Engineer: The target is the SCP2 sterol-binding domain-containing protein from a Hydrogenedentes bacterium.

Target sequence: MTSSVGEFLDLLPRSIDPAMSANVSAVFQFVEERNDGVAVWSVTIADGAVDVARGRGANSDIALTASREAWSAMLSGELDAREAILIGKLKLEGDVTLVMQLQRIFRL

Starting binder sequence: MAELSEKEREFVRLLRSRASVGEVLEFLEENFSEEEREEILESGGIIAAALAQQARRQGDSDGEAYFRRVFRELFRELRRLRQ

Predicted starting complex, target first:
């Protein structure tokens, strides 16, 4: 069974709007919590280019952490991301100003 | 990054300084056009939720309450626009 967040991120380089990512220079870390571990993707956006790598990078500007179930619900539209943040199902750590750009780039 | 405008940066600064909700709403009304209002209210809600979560994790109940109130007021404004 593949992760819905992993599938979303694997498609991101082909689906991202270069105009929305122009002049963006940031590293986003997506963390999926599981019963016995975590899965991590590091998404580097630089000058309209997107690189998705498995694993923790050396740095991240913001990290987004949720369970597999919460990620699936958010990506399907069943769970509102703002609600998920408030009730603790989506944890944000890092530079909160990137949240505005997160919405524009990733459409969550 | 799609750069934040100076007014967007100032909006975040007002929230971090815990300006009154009235000041926050007035700033949005004075500095964002009607065309910009829906997006800034949505983005502001996300930021307020994030700051509330951060305050909660730090044991800062006053901060959590403040940012949750900001969230509620921005959401109320967003609903008013979409009616």

Analyst: All structures and binding changes here are computed predictions for each variant, not measurements.

Engineer: In the first trial, what do the binder swaps M1W and F71K do to the strength of the complex?

Analyst: They weaken it, by prediction. At the binder's tip, M1 has a backbone hydrogen bond to target N23, whereas tryptophan only grazes the surface. In helix 4, F71 rests against target R82 and L86, while lysine barely reaches L86. Losing that aromatic cover could be costly, but either swap may be responsible.

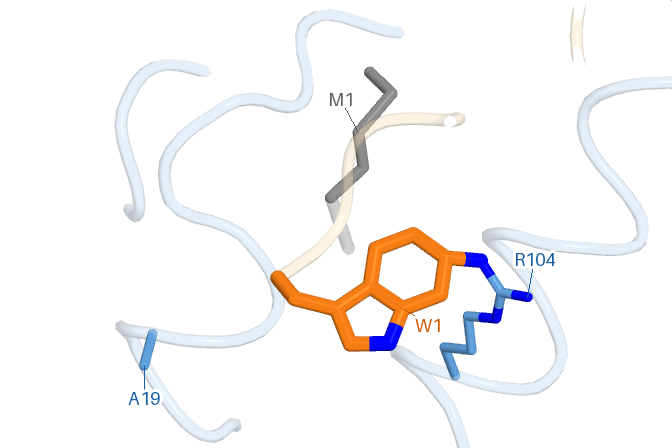
M1W near target A19 and R104, with the old binder laid onto the new pose, the old side chain gray, the new one orange and target residues blue. Only one of the repeated predictions is pictured each time, with dashes for its possible hydrogen bonds; the discussion ignores those that don't recur across predictions.

Engineer: Should R16K with E42Y be avoided?

Analyst: No, the pair boosts predicted binding and becomes the parent sequence. Position 16 in helix 1 hardly meets the target either way. In helix 3, E42 hydrogen-bonds to target Q103, while tyrosine lies against both Q103 and R82. That broader contact may help, though the swaps aren't separated.

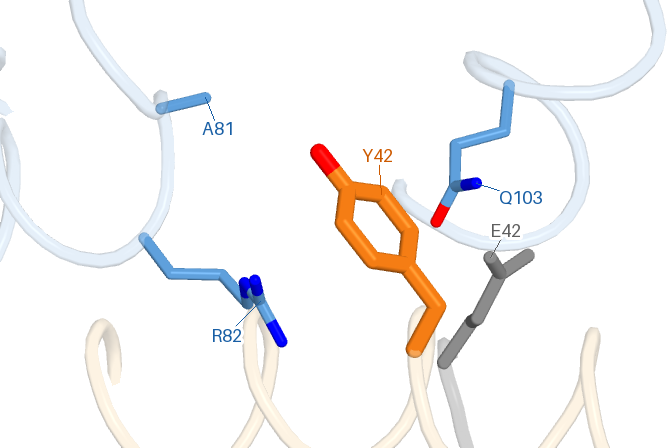
E42Y with target A81, R82 and Q103.

Engineer: Is binding lower or higher after L51V?

Analyst: Lower, in the model. L51 in helix 3 leans on target V96, and the shorter valine scarcely reaches it. This hydrophobic contact seems to need leucine's length.

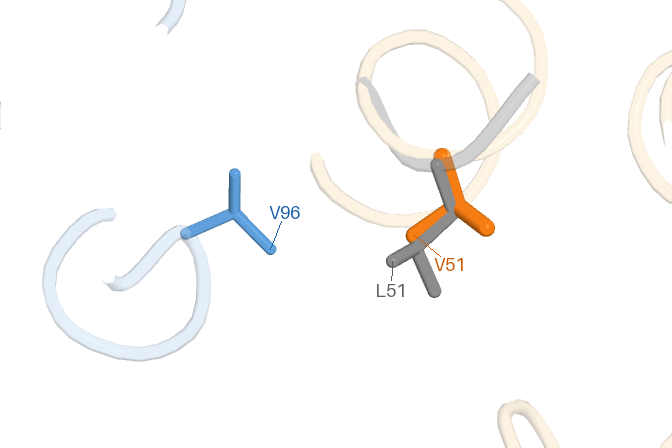
L51V with target V96.

Engineer: What consequence do M1Y, F11Y, A50Q and R57H have together?

Analyst: None of note; predicted binding holds, and the parent sequence stays. Position 1 shifts its backbone bond from target A19 to S25, and Y11 keeps phenylalanine's contact with target M100. Q50 retains target L92 but loses V96, while H57 gives up arginine's contacts with target K91 and L92. Gains and losses may cancel.

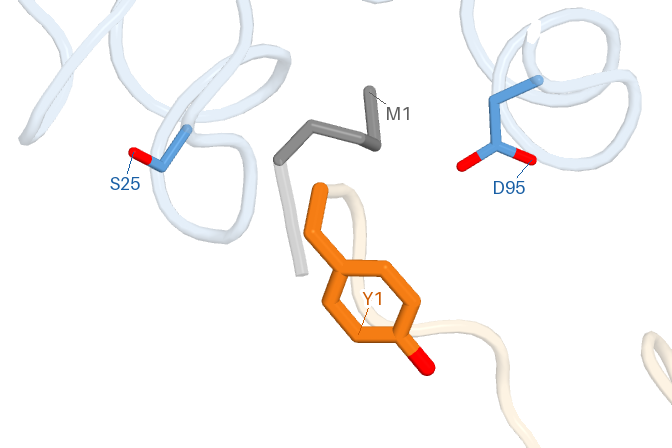
M1Y with target S25 and D95, the old binder laid onto the new pose.

Engineer: What does A50L alone do to the complex?

Analyst: It weakens the modelled binding. Both side chains touch target L92 and V96 from helix 3, but binder F11 and V12 lose their contacts with target M100 and T97. Perhaps branched leucine fits less easily here than alanine or flexible glutamine.

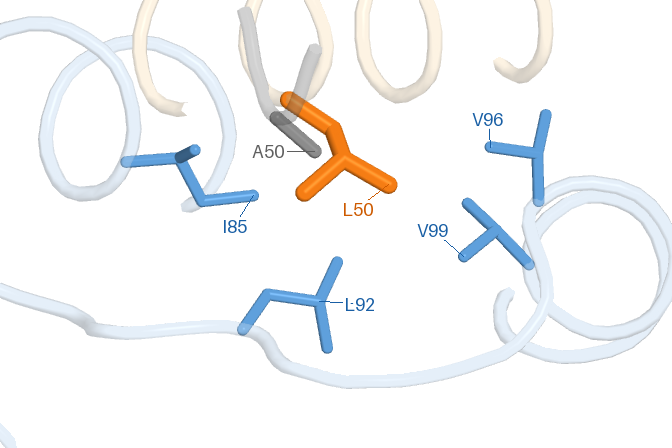
A50L with target I85, L92, V96 and V99.

Engineer: Should L4P be avoided?

Analyst: No, expected binding rises, and it joins the parent sequence. In the opening loop, leucine touches target M100 and Q101, whereas proline sits against T97. Contacts elsewhere both come and go, so they offer no clear explanation. Proline may help by stiffening the loop.

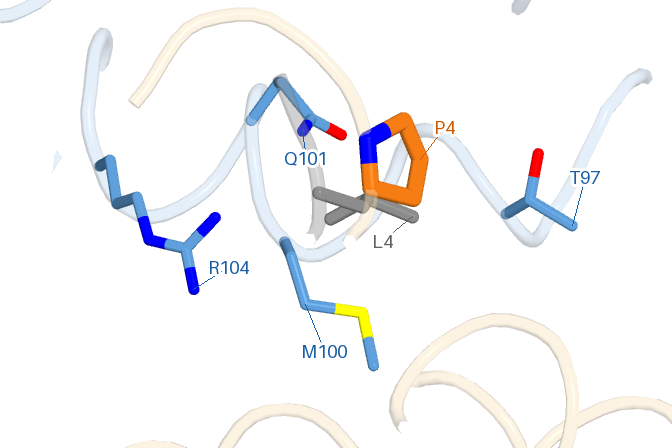
L4P with target T97, M100, Q101 and R104.

Engineer: Is binding lower or higher after E3D, V12I, Q53E and F71L?

Analyst: Much lower, as predicted. Position 3 stays peripheral, I12 adds target M100 to its T97 contact, and L71 still covers target R82 and L86. The striking change is in helix 3, where Q53 hydrogen-bonds to the backbone of target I85, L90 and L92. Glutamate loses all of that, plausibly because its side chain cannot donate hydrogen bonds to backbone carbonyls. It is the main suspect, though not isolated.

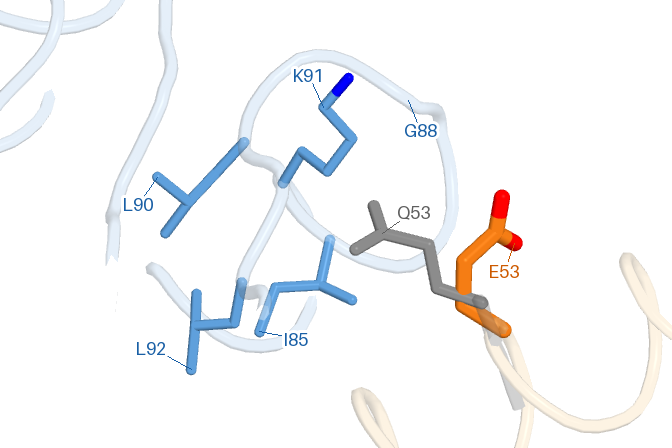
Q53E with target I85, G88, L90, K91 and L92.

Engineer: What consequence does V12L have?

Analyst: Computed binding becomes weaker. Valine in helix 1 meets target T97, and leucine reaches M100 too, but binder P4 loses T97 and binder I47 loses target V96. The extra bulk may displace its neighbors.

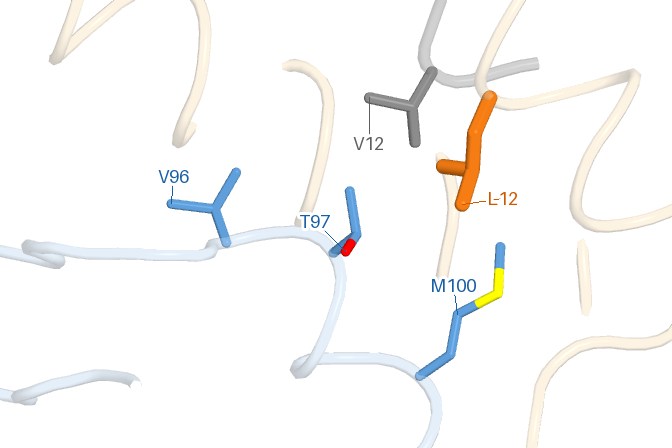
V12L with target V96, T97 and M100.

Engineer: What does R68M do to the strength of the complex?

Analyst: Nothing notable in the prediction, so it isn't kept. R68 in helix 4 lies against target L86 and hydrogen-bonds to its backbone. Methionine preserves only the packing, suggesting that the bond is dispensable.

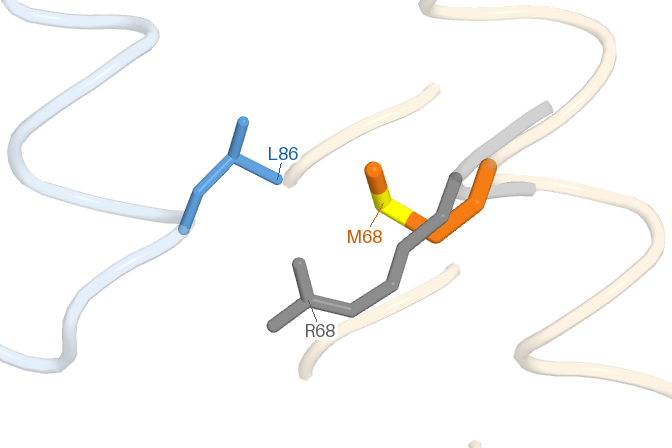
R68M with target L86.

Engineer: Should the combination of P4L, Y42R, I46P and Q53E be avoided?

Analyst: Yes, predicted binding drops. L4 keeps target T97 and adds M100, but R42 largely loses tyrosine's contacts with target R82, Q103 and L108. P46 trades target V99 for I85 and could distort helix 3. E53 again forfeits the backbone bonds, now sitting near the like-charged target E93. The blame can't be divided.

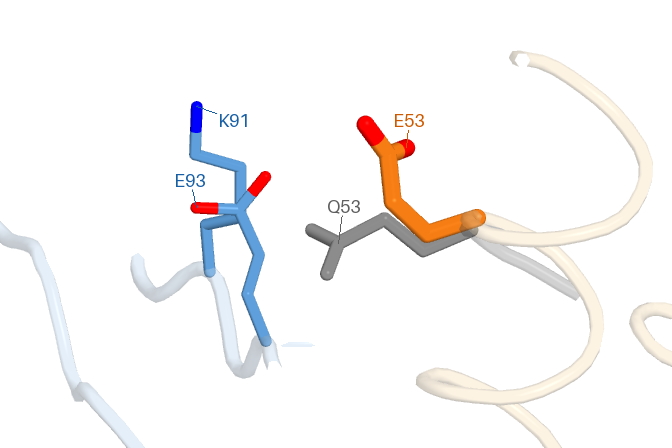
Q53E with target K91 and E93, the old binder laid onto the new pose.

Engineer: Is binding lower or higher after E8D and S43N?

Analyst: Lower, by the model's estimate. D8 in helix 1 keeps glutamate's salt bridge to target R104 and its contact with M100. N43 in helix 3 retains target M100 and adds Q103. These local contacts don't explain the drop.

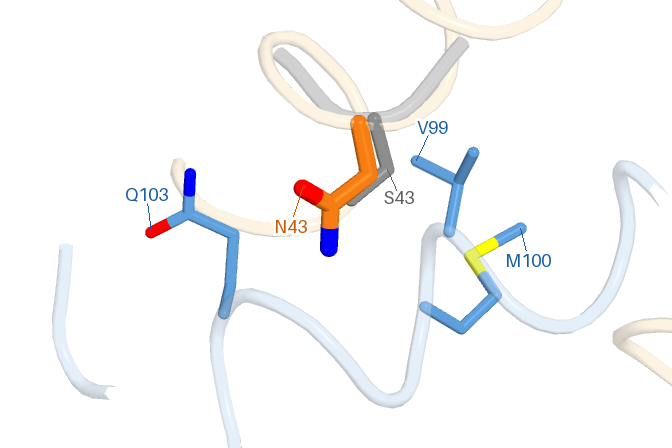
S43N with target V99, M100 and Q103.

Engineer: What consequence do E3D and R68M have as a pair?

Analyst: Essentially none for predicted binding, and neither is kept. E3 only brushes target N23 and Q101, and aspartate has no lasting contact. M68 again holds target L86 without the hydrogen bond. E3D therefore looks an unlikely cause of the earlier large drop.

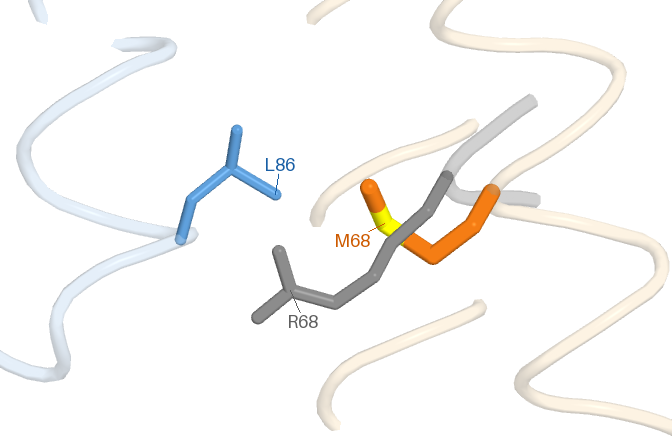
R68M with target L86.

Engineer: What do R57Q and F71L do to the complex?

Analyst: They weaken it in the prediction. R57 in helix 3 only skims target K91, L92 and E93 in this parent sequence, and glutamine skims just K91. L71 still touches target R82 and L86, so the cause is unclear. Every trial replacing F71 so far has lost ground, though always with other swaps present.

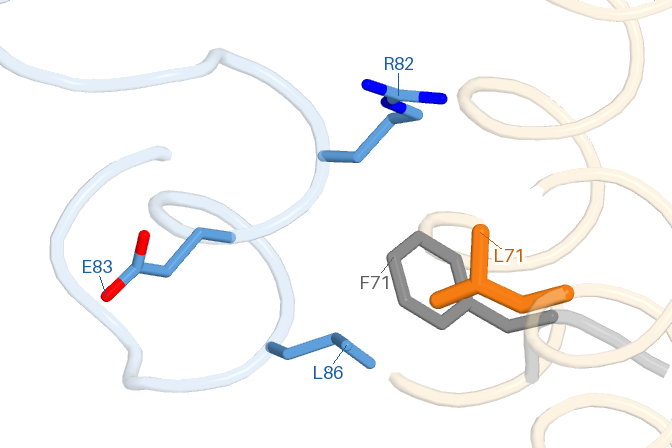
F71L with target R82, E83 and L86.

Engineer: Should M1S be avoided?

Analyst: No, it improves modelled binding and enters the parent sequence. Methionine hardly touches target V24, whereas serine hydrogen-bonds to the backbone of target A19 and A22. Binder A2 also gains a backbone bond to target M20 and nestles against M20 and Q101. A small polar residue apparently lets the tip settle in.

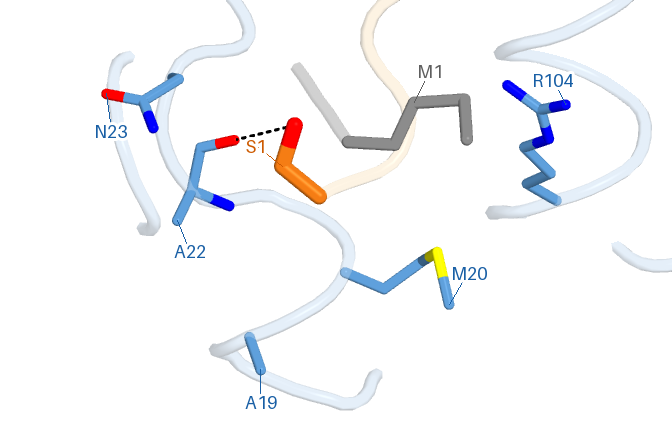
M1S with target A19, M20, A22, N23 and R104.

Engineer: Is binding lower or higher after A50G?

Analyst: Neither; the prediction is about the same, and the parent sequence stands. Glycine mostly loses alanine's contact with target L92, while binder Q54 gains a hydrogen bond to the backbone of target G94. That may compensate.

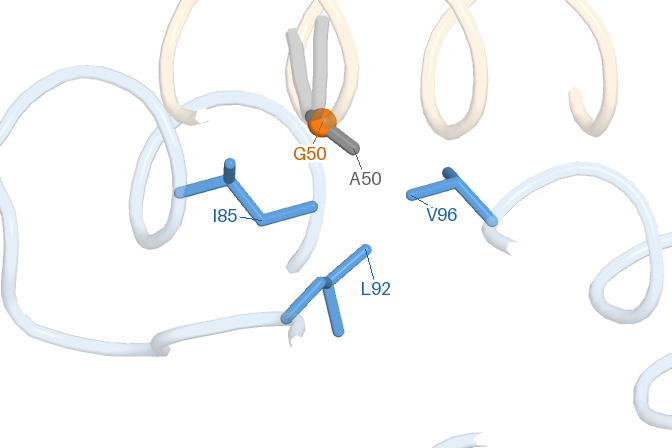
A50G with target I85, L92 and V96.

Engineer: What consequence does F75M have?

Analyst: Expected binding is essentially unchanged, so phenylalanine stays. Both side chains lie against target R82 from helix 4, suggesting that this position needs no aromatic ring.

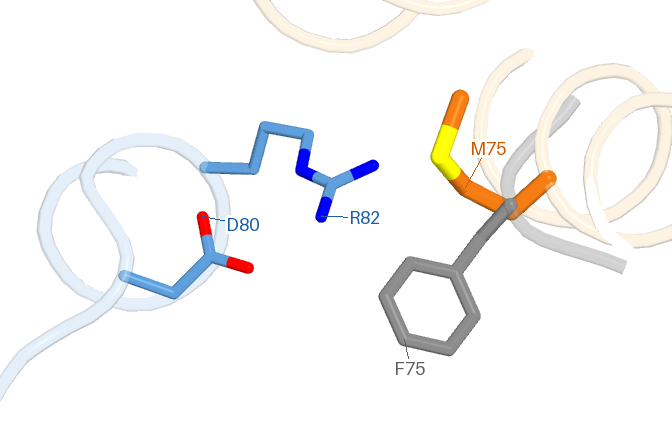
F75M with target D80 and R82.

Engineer: What do L25M, Y42E, G45T and A50G do to the complex?

Analyst: They strengthen it, by prediction, and all enter the parent sequence. Position 25 in helix 2 stays clear of the target, and G50 again loosens its touch on target L92. E42 exchanges tyrosine's contacts for a salt bridge to target R82. T45 in helix 3 hydrogen-bonds to and presses against that same arginine, which glycine barely met. A50G was neutral alone, so this polar pair is a plausible source of the gain, and might explain why glutamate now suits position 42.

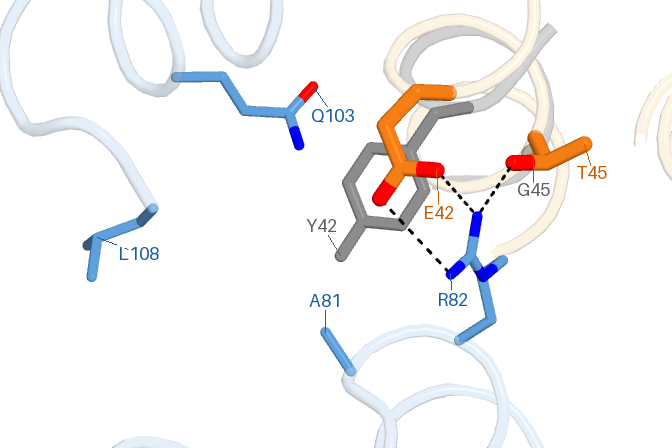
Y42E and G45T with target A81, R82, Q103 and L108.

Engineer: Should A2P, E42D, I47K and Q54R together be avoided?

Analyst: Yes, predicted binding falls sharply. Proline lacks a backbone NH, and P2 loses alanine's bond and snug fit with target M20, while binder S1 loses its bonds too. D42 keeps the salt bridge to target R82. K47 gives up isoleucine's packing against target T97 and V99, bringing charge to a largely hydrophobic patch. R54 drops the bond to target G94. Several of these losses could contribute.

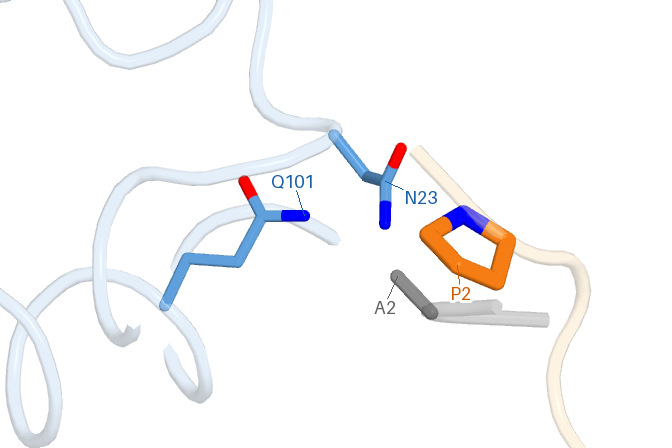
A2P with target N23 and Q101, the old binder laid onto the new pose.

Engineer: Which design is best overall?

Analyst: The one carrying M1S, L4P, R16K, L25M, G45T and A50G, with position 42 back at glutamate. It is predicted to bind far better than the start, with a confidently modelled interface.

Final binder sequence: SAEPSEKEREFVRLLKSRASVGEVMEFLEENFSEEEREEILESGTIIAAGLAQQARRQGDSDGEAYFRRVFRELFRELRRLRQ

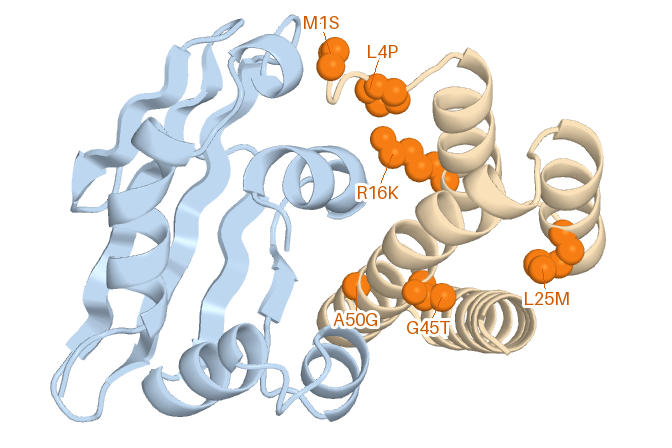
The whole final complex, with the target pale blue, the binder pale orange and side chains that differ from the start as orange spheres.

Engineer: What does this target want from a binder?

Analyst: The predictions favor hydrophobic binder residues I46, I47 and L51 against target V96, T97 and V99, with F71 covering target R82 and L86. They favor glutamine at binder position 53 for bonding to the target's backbone, and a small S1 and A2 at the tip, with proline at 4. In the best design, binder E42 and T45 engage target R82, while binder E8 and E39 pair with target R104.

On the binder, the predictions argue against leucine at 12 or 50 and valine at 51. Glutamate at 53, lysine at 47, proline at 2 or 46 and replacing F71 also look unfavorable, though only on evidence from combined swaps. Positions 68 and 75 tolerate methionine.